Student: The site I'm looking at has an arginine on a loop, next to a proline and a cysteine. It belongs to a DUF2188 domain-containing protein from Hyphomicrobiales, and the binder is a 77-residue minibinder.

The target sequence is: MNSQHTFHTIPCRQGWRVKEGGEILSTHPTQKEGWDAAVKASRLTLAQGKRCRAILHRLDGSIREERVYGRTLP

The starting binder is: MSEKEIIRLFREFERFVLDYIAKNIGSSKGYKKFKKEFQRRRERILKRLKKAGDKKAVEAFENLFYAFYEILFDLYN

Predicted starting complex, target first:
């Protein structure tokens, strides 16, 4: 349960930033590039057998999109 | 818009954010409501600064806003 990774794409002064667990992973000039990077990080994490999710935040901080990778349903 | 009015707007915004953080150390109680007000105040302040034509104040405020945005994100997300 504690191996969950969440990759956040959030707005910043320089454009868009990908963060995980309080760490900045990358910064991009556009939302698309930031989101693509978070999705790539999620797919690499899934390839390692780990569940994760990618969350795209709007300029106002609300959630625009969420993808869950490797979710196991009860 | 006078320089003193601009400074007051910035200080009021800072106080609003810092008061929330001080009251909610280690807790996200009321954070959803706070986030709505955080964005509403941003929009109102930007509207006033843009109406005044003060591009330097707009830039300074956006710097302040995003600095607080990341602090709040790290604390409550």
């Amino acid at each position: 349960m504690n191996s969950q990774h969440t990759f956040h794409t959030i707005p910043c002064r320089q454009g868009w930033r990908v963060k995980e667990g309080g760490e900045i992973l990358s910064t991009h000039p556009t939302q698309k590039e930031g989101w693509d990077a978070a999705v790539k990080a999620s797919r690499l994490t899934l390839a390692q057998g780990k569940r994760c999710r990618a969350i795209l935040h709007r300029l106002d901080g609300s959630i625009r999109e969420e993808r869950v990778y490797g979710r196991t349903l009860p | 818009m006078s320089e003193k009015e601009i400074i007051r707007l910035f200080r009021e915004f800072e106080r609003f954010v810092l008061d929330y953080i001080a009251k909610n150390i280690g807790s996200s109680k009321g954070y959803k409501k706070f986030k709505k007000e955080f964005q509403r105040r941003r929009e109102r302040i930007l509207k006033r600064l843009k109406k005044a034509g003060d591009k330097k104040a707009v830039e300074a405020f956006e710097n302040l806003f995003y600095a607080f945005y990341e602090i709040l994100f790290d604390l409550y997300n």

Tutor: That is the target's Arg13, and the site spans nearby strands and a second loop around Leu59. All structures and outcomes here are computed predictions, not measurements.

Student: What does the first trial, Lys35Met + Tyr69Arg, do?

Tutor: Predicted binding is greatly improved. The binder's Lys35 only grazes the target's Gly61, whereas methionine rests against Asp60 and Gly61. Arg69 gives up tyrosine's contacts with Ile10 and Gly61, keeps Pro11, and hydrogen-bonds to the backbone of Arg58 and Leu59. Arginine's long reach plausibly suits that loop's carbonyls, though either mutation could be responsible. Both carry forward.

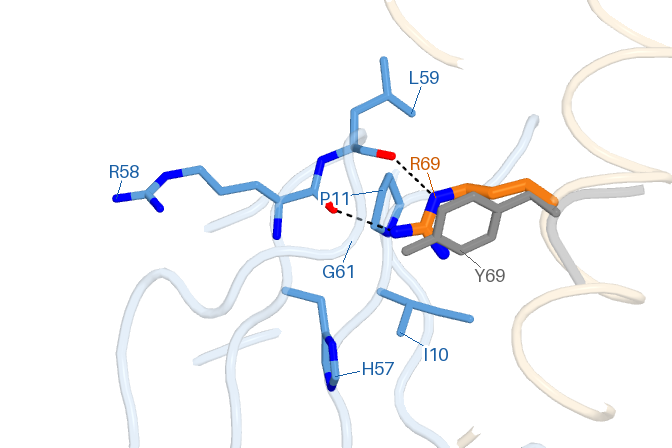
Tyr69Arg near target Pro11, Arg58 and Leu59, with the old side chain gray, the new one orange and target residues blue. Only one of the repeated predictions is pictured each time, with dashes for its possible hydrogen bonds; the text follows the consensus of the predictions, so the two can differ.

Student: And Met35Thr + Glu70Arg?

Tutor: Computed binding goes down sharply, with no reliable placement of the binder. Glu70 forms salt bridges with the target's Arg17 and Lys19, so arginine probably brings repulsion there. Threonine may also fall short of the loop that Met35 touches.

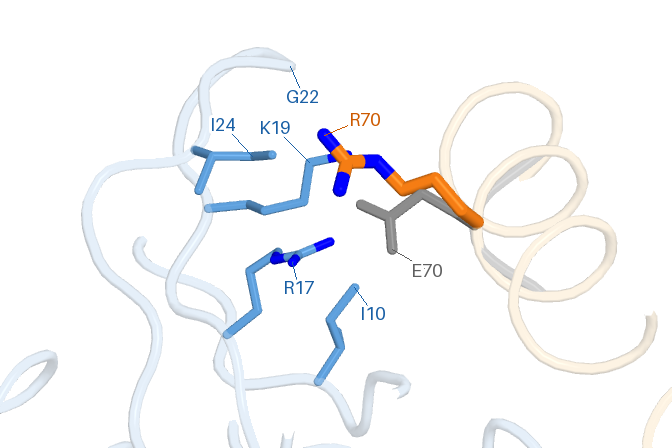
Glu70Arg, overlaid on the earlier pose, near target Arg17 and Lys19.

Student: What about Met35Lys + Arg69Val + Asp74Glu?

Tutor: This is a much poorer predicted binder than the best design so far, and its position is uncertain. Valine cannot make Arg69's side-chain hydrogen bonds, and position 35 reverts to lysine. Glu74 keeps the charge that pairs with the target's Lys19, so it seems the mildest change.

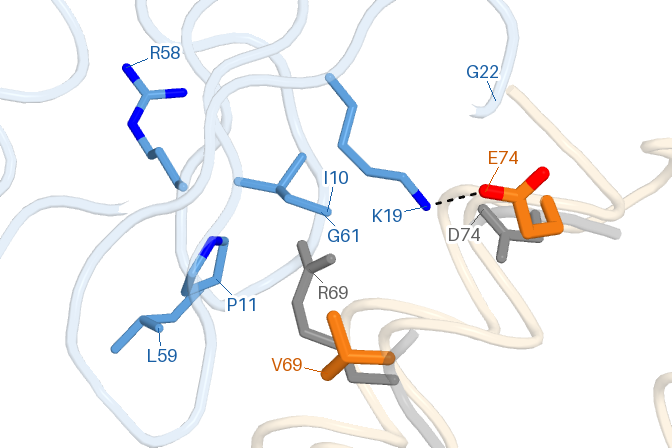
Arg69Val and Asp74Glu near target Lys19, Arg58 and Leu59.

Student: How does Gln39Trp + Phe73Asp fare?

Tutor: It is predicted to be strongly deleterious, leaving no trustworthy complex. The binder's Phe73 covers the target's His8, Ile10, Lys19 and His57, a patch that small, charged aspartate is unlikely to fill. Tryptophan may also crowd Leu59 and Asp60, where Gln39 sits.

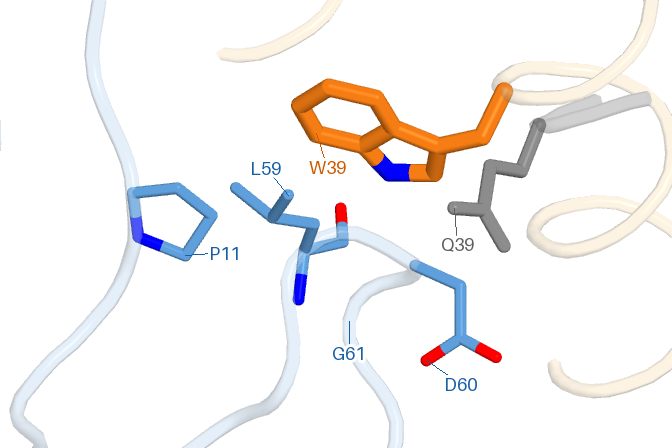
Gln39Trp near target Leu59 and Asp60.

Student: And Lys36Arg + Glu62His + Asn63Gln?

Tutor: Predicted binding is greatly reduced, and the docking becomes unclear. The binder's Glu62 lies against the target's Arg13, and Asn63 hydrogen-bonds to it. Removing the acid and lengthening the amide may disturb that arrangement. Lys36 only brushes Asp60.

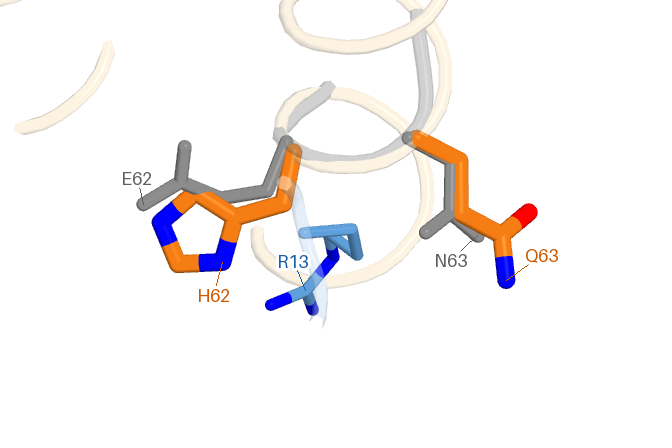
Asn63Gln and Glu62His, overlaid on the earlier pose, near target Arg13.

Student: What happens with Tyr20Phe + Gln39Met?

Tutor: Computed binding goes up substantially, and both mutations are kept. Met39 touches the target's Leu59 and Asp60 just as glutamine does, and neither residue at binder position 20 has a lasting target contact. A nonpolar chain may suit the leucine better, but the contacts don't explain the gain.

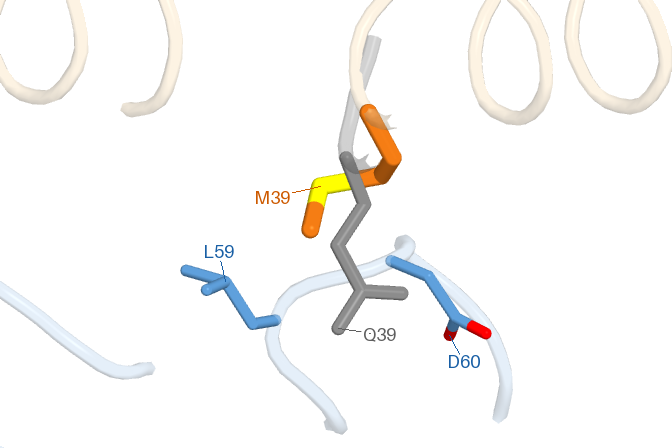
Gln39Met beside target Leu59 and Asp60.

Student: What about Tyr66Trp + Phe73Asp?

Tutor: The pair is predicted to bind far worse. Of phenylalanine's target partners, Asp73 retains only Ile10. Trp66 still touches Cys12 and Arg13 but trades Leu59 for Pro11. The binder also loses the Glu62 contact with Arg13, the Phe65 contact with Leu59, and Arg69's hydrogen bond to Arg58, suggesting a wider shift.

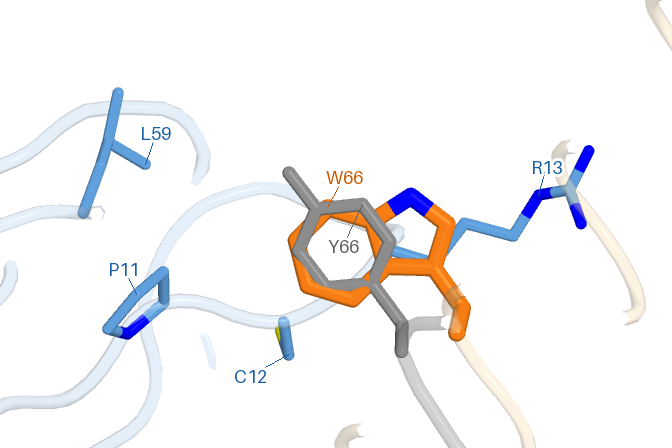
Tyr66Trp near target Pro11, Cys12, Arg13 and Leu59.

Student: And Glu43Lys + Lys47Arg + Tyr66Phe?

Tutor: Predicted binding is essentially unchanged, so these are not adopted. Binder positions 43 and 47 make no consistent target contact before or after. Phe66 meets the target's Cys12, Arg13 and Leu59 as tyrosine does, suggesting that the hydroxyl is dispensable.

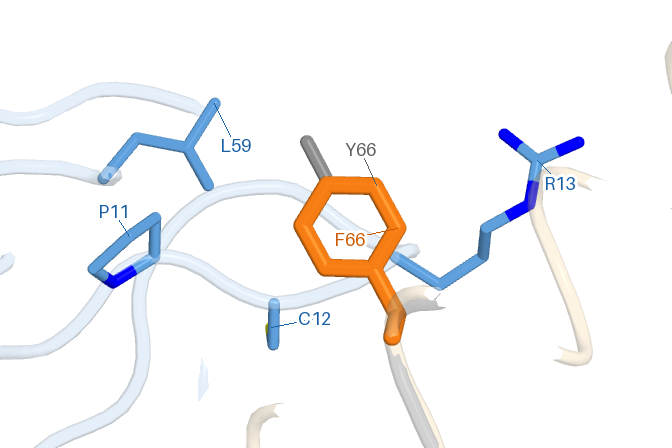
Tyr66Phe near target Cys12, Arg13 and Leu59.

Student: How about Asn63Thr + Tyr66Met?

Tutor: Computed binding goes down a long way. Thr63 hardly reaches the target's Arg13, losing asparagine's hydrogen bond. Met66 touches Pro11, Cys12 and Leu59 but not Arg13, and the binder's Glu62 lets go of it too. Releasing that arginine is a likely cause.

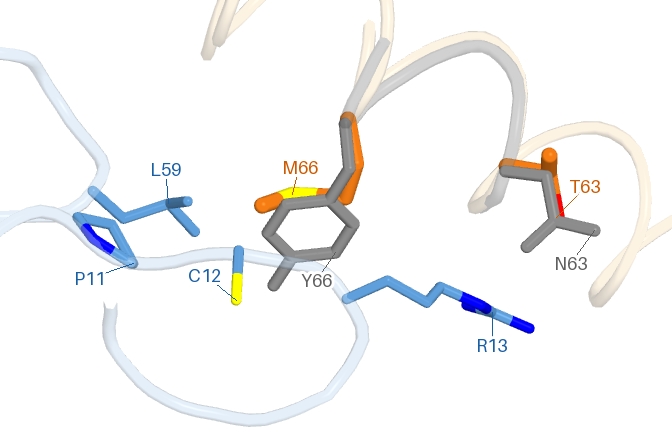
Tyr66Met and Asn63Thr near target Pro11, Cys12, Arg13 and Leu59.

Student: What does Glu70Tyr + Asp74Phe + Asn77Tyr do?

Tutor: It makes a far poorer predicted binder, with no dependable binding mode. Aromatic rings cannot reproduce the salt bridges from Glu70 to the target's Arg17 and Lys19, or from Asp74 to Lys19. Asn77 only skims His8 and His57, so the lost acids are the likelier problem.

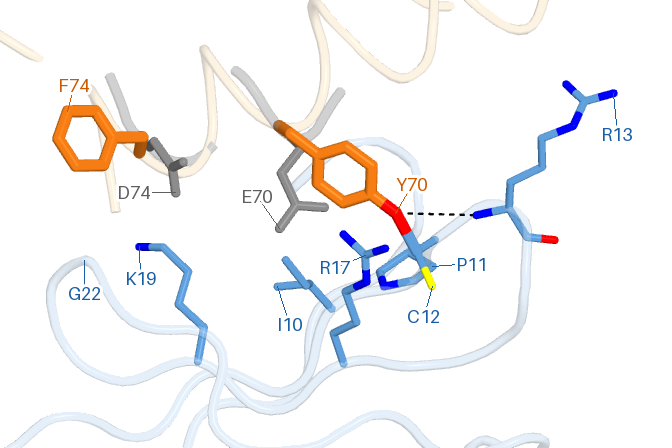
Glu70Tyr and Asp74Phe near target Arg17 and Lys19.

Student: And Phe65Leu + Tyr66Gln + Asn77Arg?

Tutor: Predicted binding is heavily reduced, and the binder's placement is doubtful. Both rings being replaced lean on the target's Leu59, and Tyr66 also covers Cys12 and Arg13. Smaller or more polar side chains probably cover that surface less well.

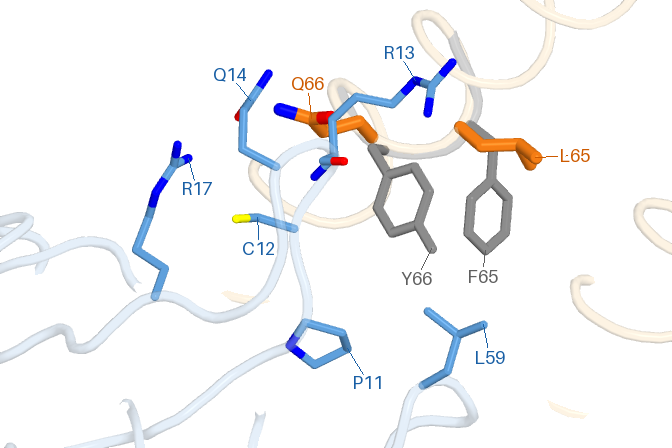
Tyr66Gln and Phe65Leu, overlaid on the earlier pose, near target Cys12, Arg13 and Leu59.

Student: What about Asn63Asp + Tyr66Phe + Phe68Leu?

Tutor: This is predicted to bind better, and it becomes the best design so far. Asp63 turns the hydrogen bond with the target's Arg13 into a salt bridge. The binder's Glu59 gains a salt bridge and a backbone hydrogen bond to that same arginine. Phe66 adds Pro11 to its contacts, while position 68 has no steady partner either way. Charge pairing may help, but no mutation is isolated.

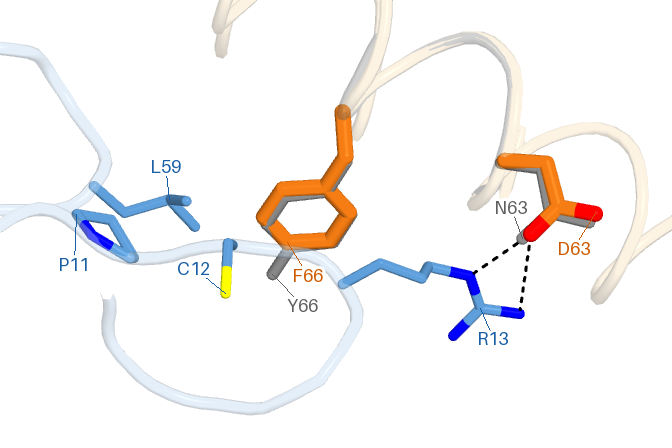
Tyr66Phe and Asn63Asp near target Pro11, Cys12, Arg13 and Leu59.

Student: How does Glu62Asp + Phe65Tyr + Phe73Glu fare?

Tutor: It is predicted to be highly deleterious, and no convincing complex emerges. An acid again replaces the ring over the target's His8, Ile10 and His57, and nearby Lys19 apparently offers no rescue. Shortening Glu62 beside Arg13, or adding a hydroxyl near Leu59, could also contribute.

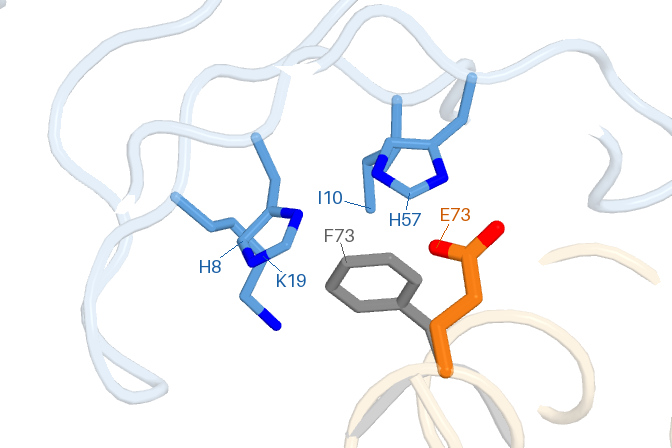
Phe73Glu, overlaid on the earlier pose, near target His8, Ile10, Lys19 and His57.

Student: And Met39Phe + Phe66Met?

Tutor: Computed binding goes down steeply, with the docking unresolved. Flexible methionine may not match Phe66's flat face against the target's Pro11, Cys12, Arg13 and Leu59. A ring at binder position 39 may also fit badly beside Leu59 and Asp60.

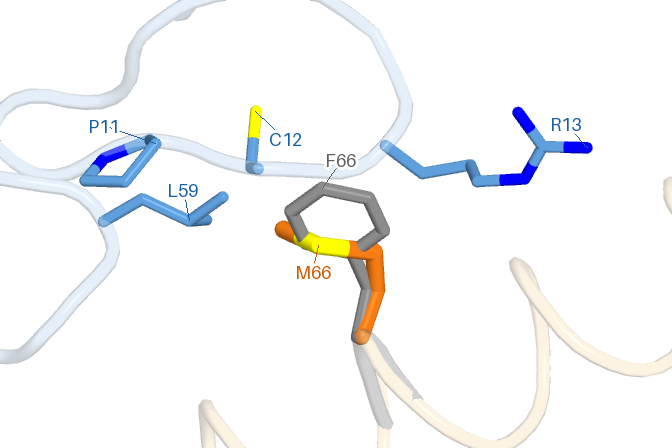
Phe66Met, overlaid on the earlier pose, near target Pro11, Cys12, Arg13 and Leu59.

Student: What about Glu59Arg + Asp63Ser + Phe65His?

Tutor: That is predicted to bind much worse, without a credible pose. Both acids that form salt bridges with the target's Arg13 disappear, and one becomes a like charge. Histidine is also a more polar neighbour than phenylalanine for the target's Leu59.

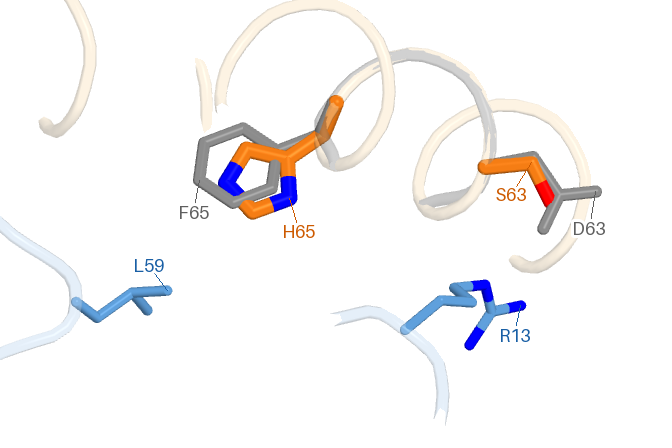
Asp63Ser and Phe65His, overlaid on the earlier pose, near target Arg13 and Leu59.

Student: And Met39Thr + Asp63Asn?

Tutor: The pair is predicted to be roughly neutral and is not carried forward. Thr39 still touches the target's Leu59 and Asp60. Asn63 returns to a hydrogen bond with Arg13, and the binder's Glu59 loses its backbone hydrogen bond. So neither Met39 nor the charge at 63 seems essential.

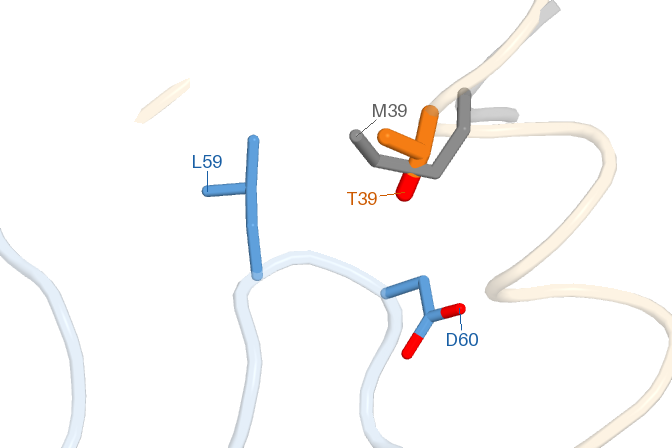
Met39Thr beside target Leu59 and Asp60.

Student: What does Glu62Val + Phe65Leu do?

Tutor: Predicted binding is reduced severely, and the binder has no well-defined position. Valine removes a long acidic side chain from beside the target's Arg13, and leucine offers Leu59 less surface than a ring. Either could be responsible.

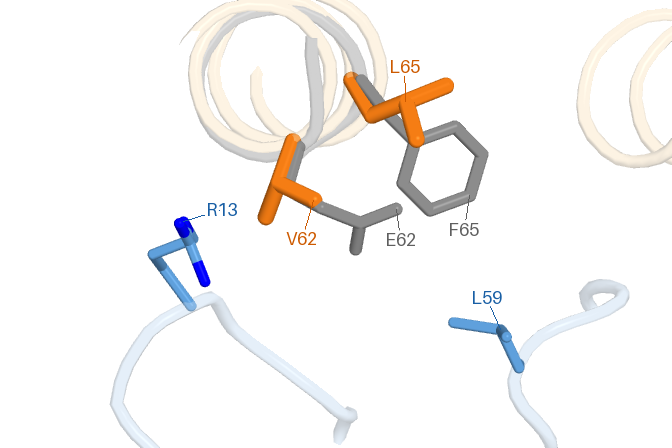
Glu62Val and Phe65Leu, overlaid on the earlier pose, near target Arg13 and Leu59.

Student: Which design is best overall?

Tutor: The one carrying Tyr20Phe + Lys35Met + Gln39Met + Asn63Asp + Tyr66Phe + Phe68Leu + Tyr69Arg. It is a far better predicted binder than the start, with a confidently modelled interface.

Its sequence is: MSEKEIIRLFREFERFVLDFIAKNIGSSKGYKKFMKEFMRRRERILKRLKKAGDKKAVEAFEDLFFALREILFDLYN

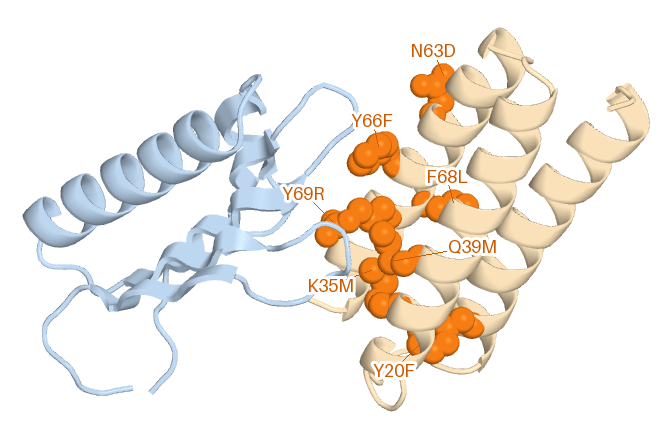
The whole final complex, with the target pale blue, the binder pale orange and side chains that differ from the start as orange spheres.

Student: So what does this target want from a binder?

Tutor: The predictions favor an interface carried mainly by the binder's third helix. Phe73 covers the target's His8, Ile10 and His57, phenylalanine or tyrosine at 66 lies by Cys12 and Arg13, and Phe65 meets Leu59. Arg69 bonds to the backbone of Arg58 and Leu59. The target's positive charges are best met by acids: binder Glu70 and Asp74 for Arg17 and Lys19, and Glu59, Glu62 and Asp63 for Arg13, with asparagine tolerated at 63. From the second helix, Met35 and either methionine or threonine at 39 rest on the Asp60 loop.

Since every trial combines mutations, individual roles remain inferences. Still, the predictions argue against acids at 73, aromatic rings at 39, replacing Phe65, tryptophan or non-aromatic residues at 66, and removing or reversing the negative charges facing Arg17 and Lys19, or those at binder positions 59 and 62.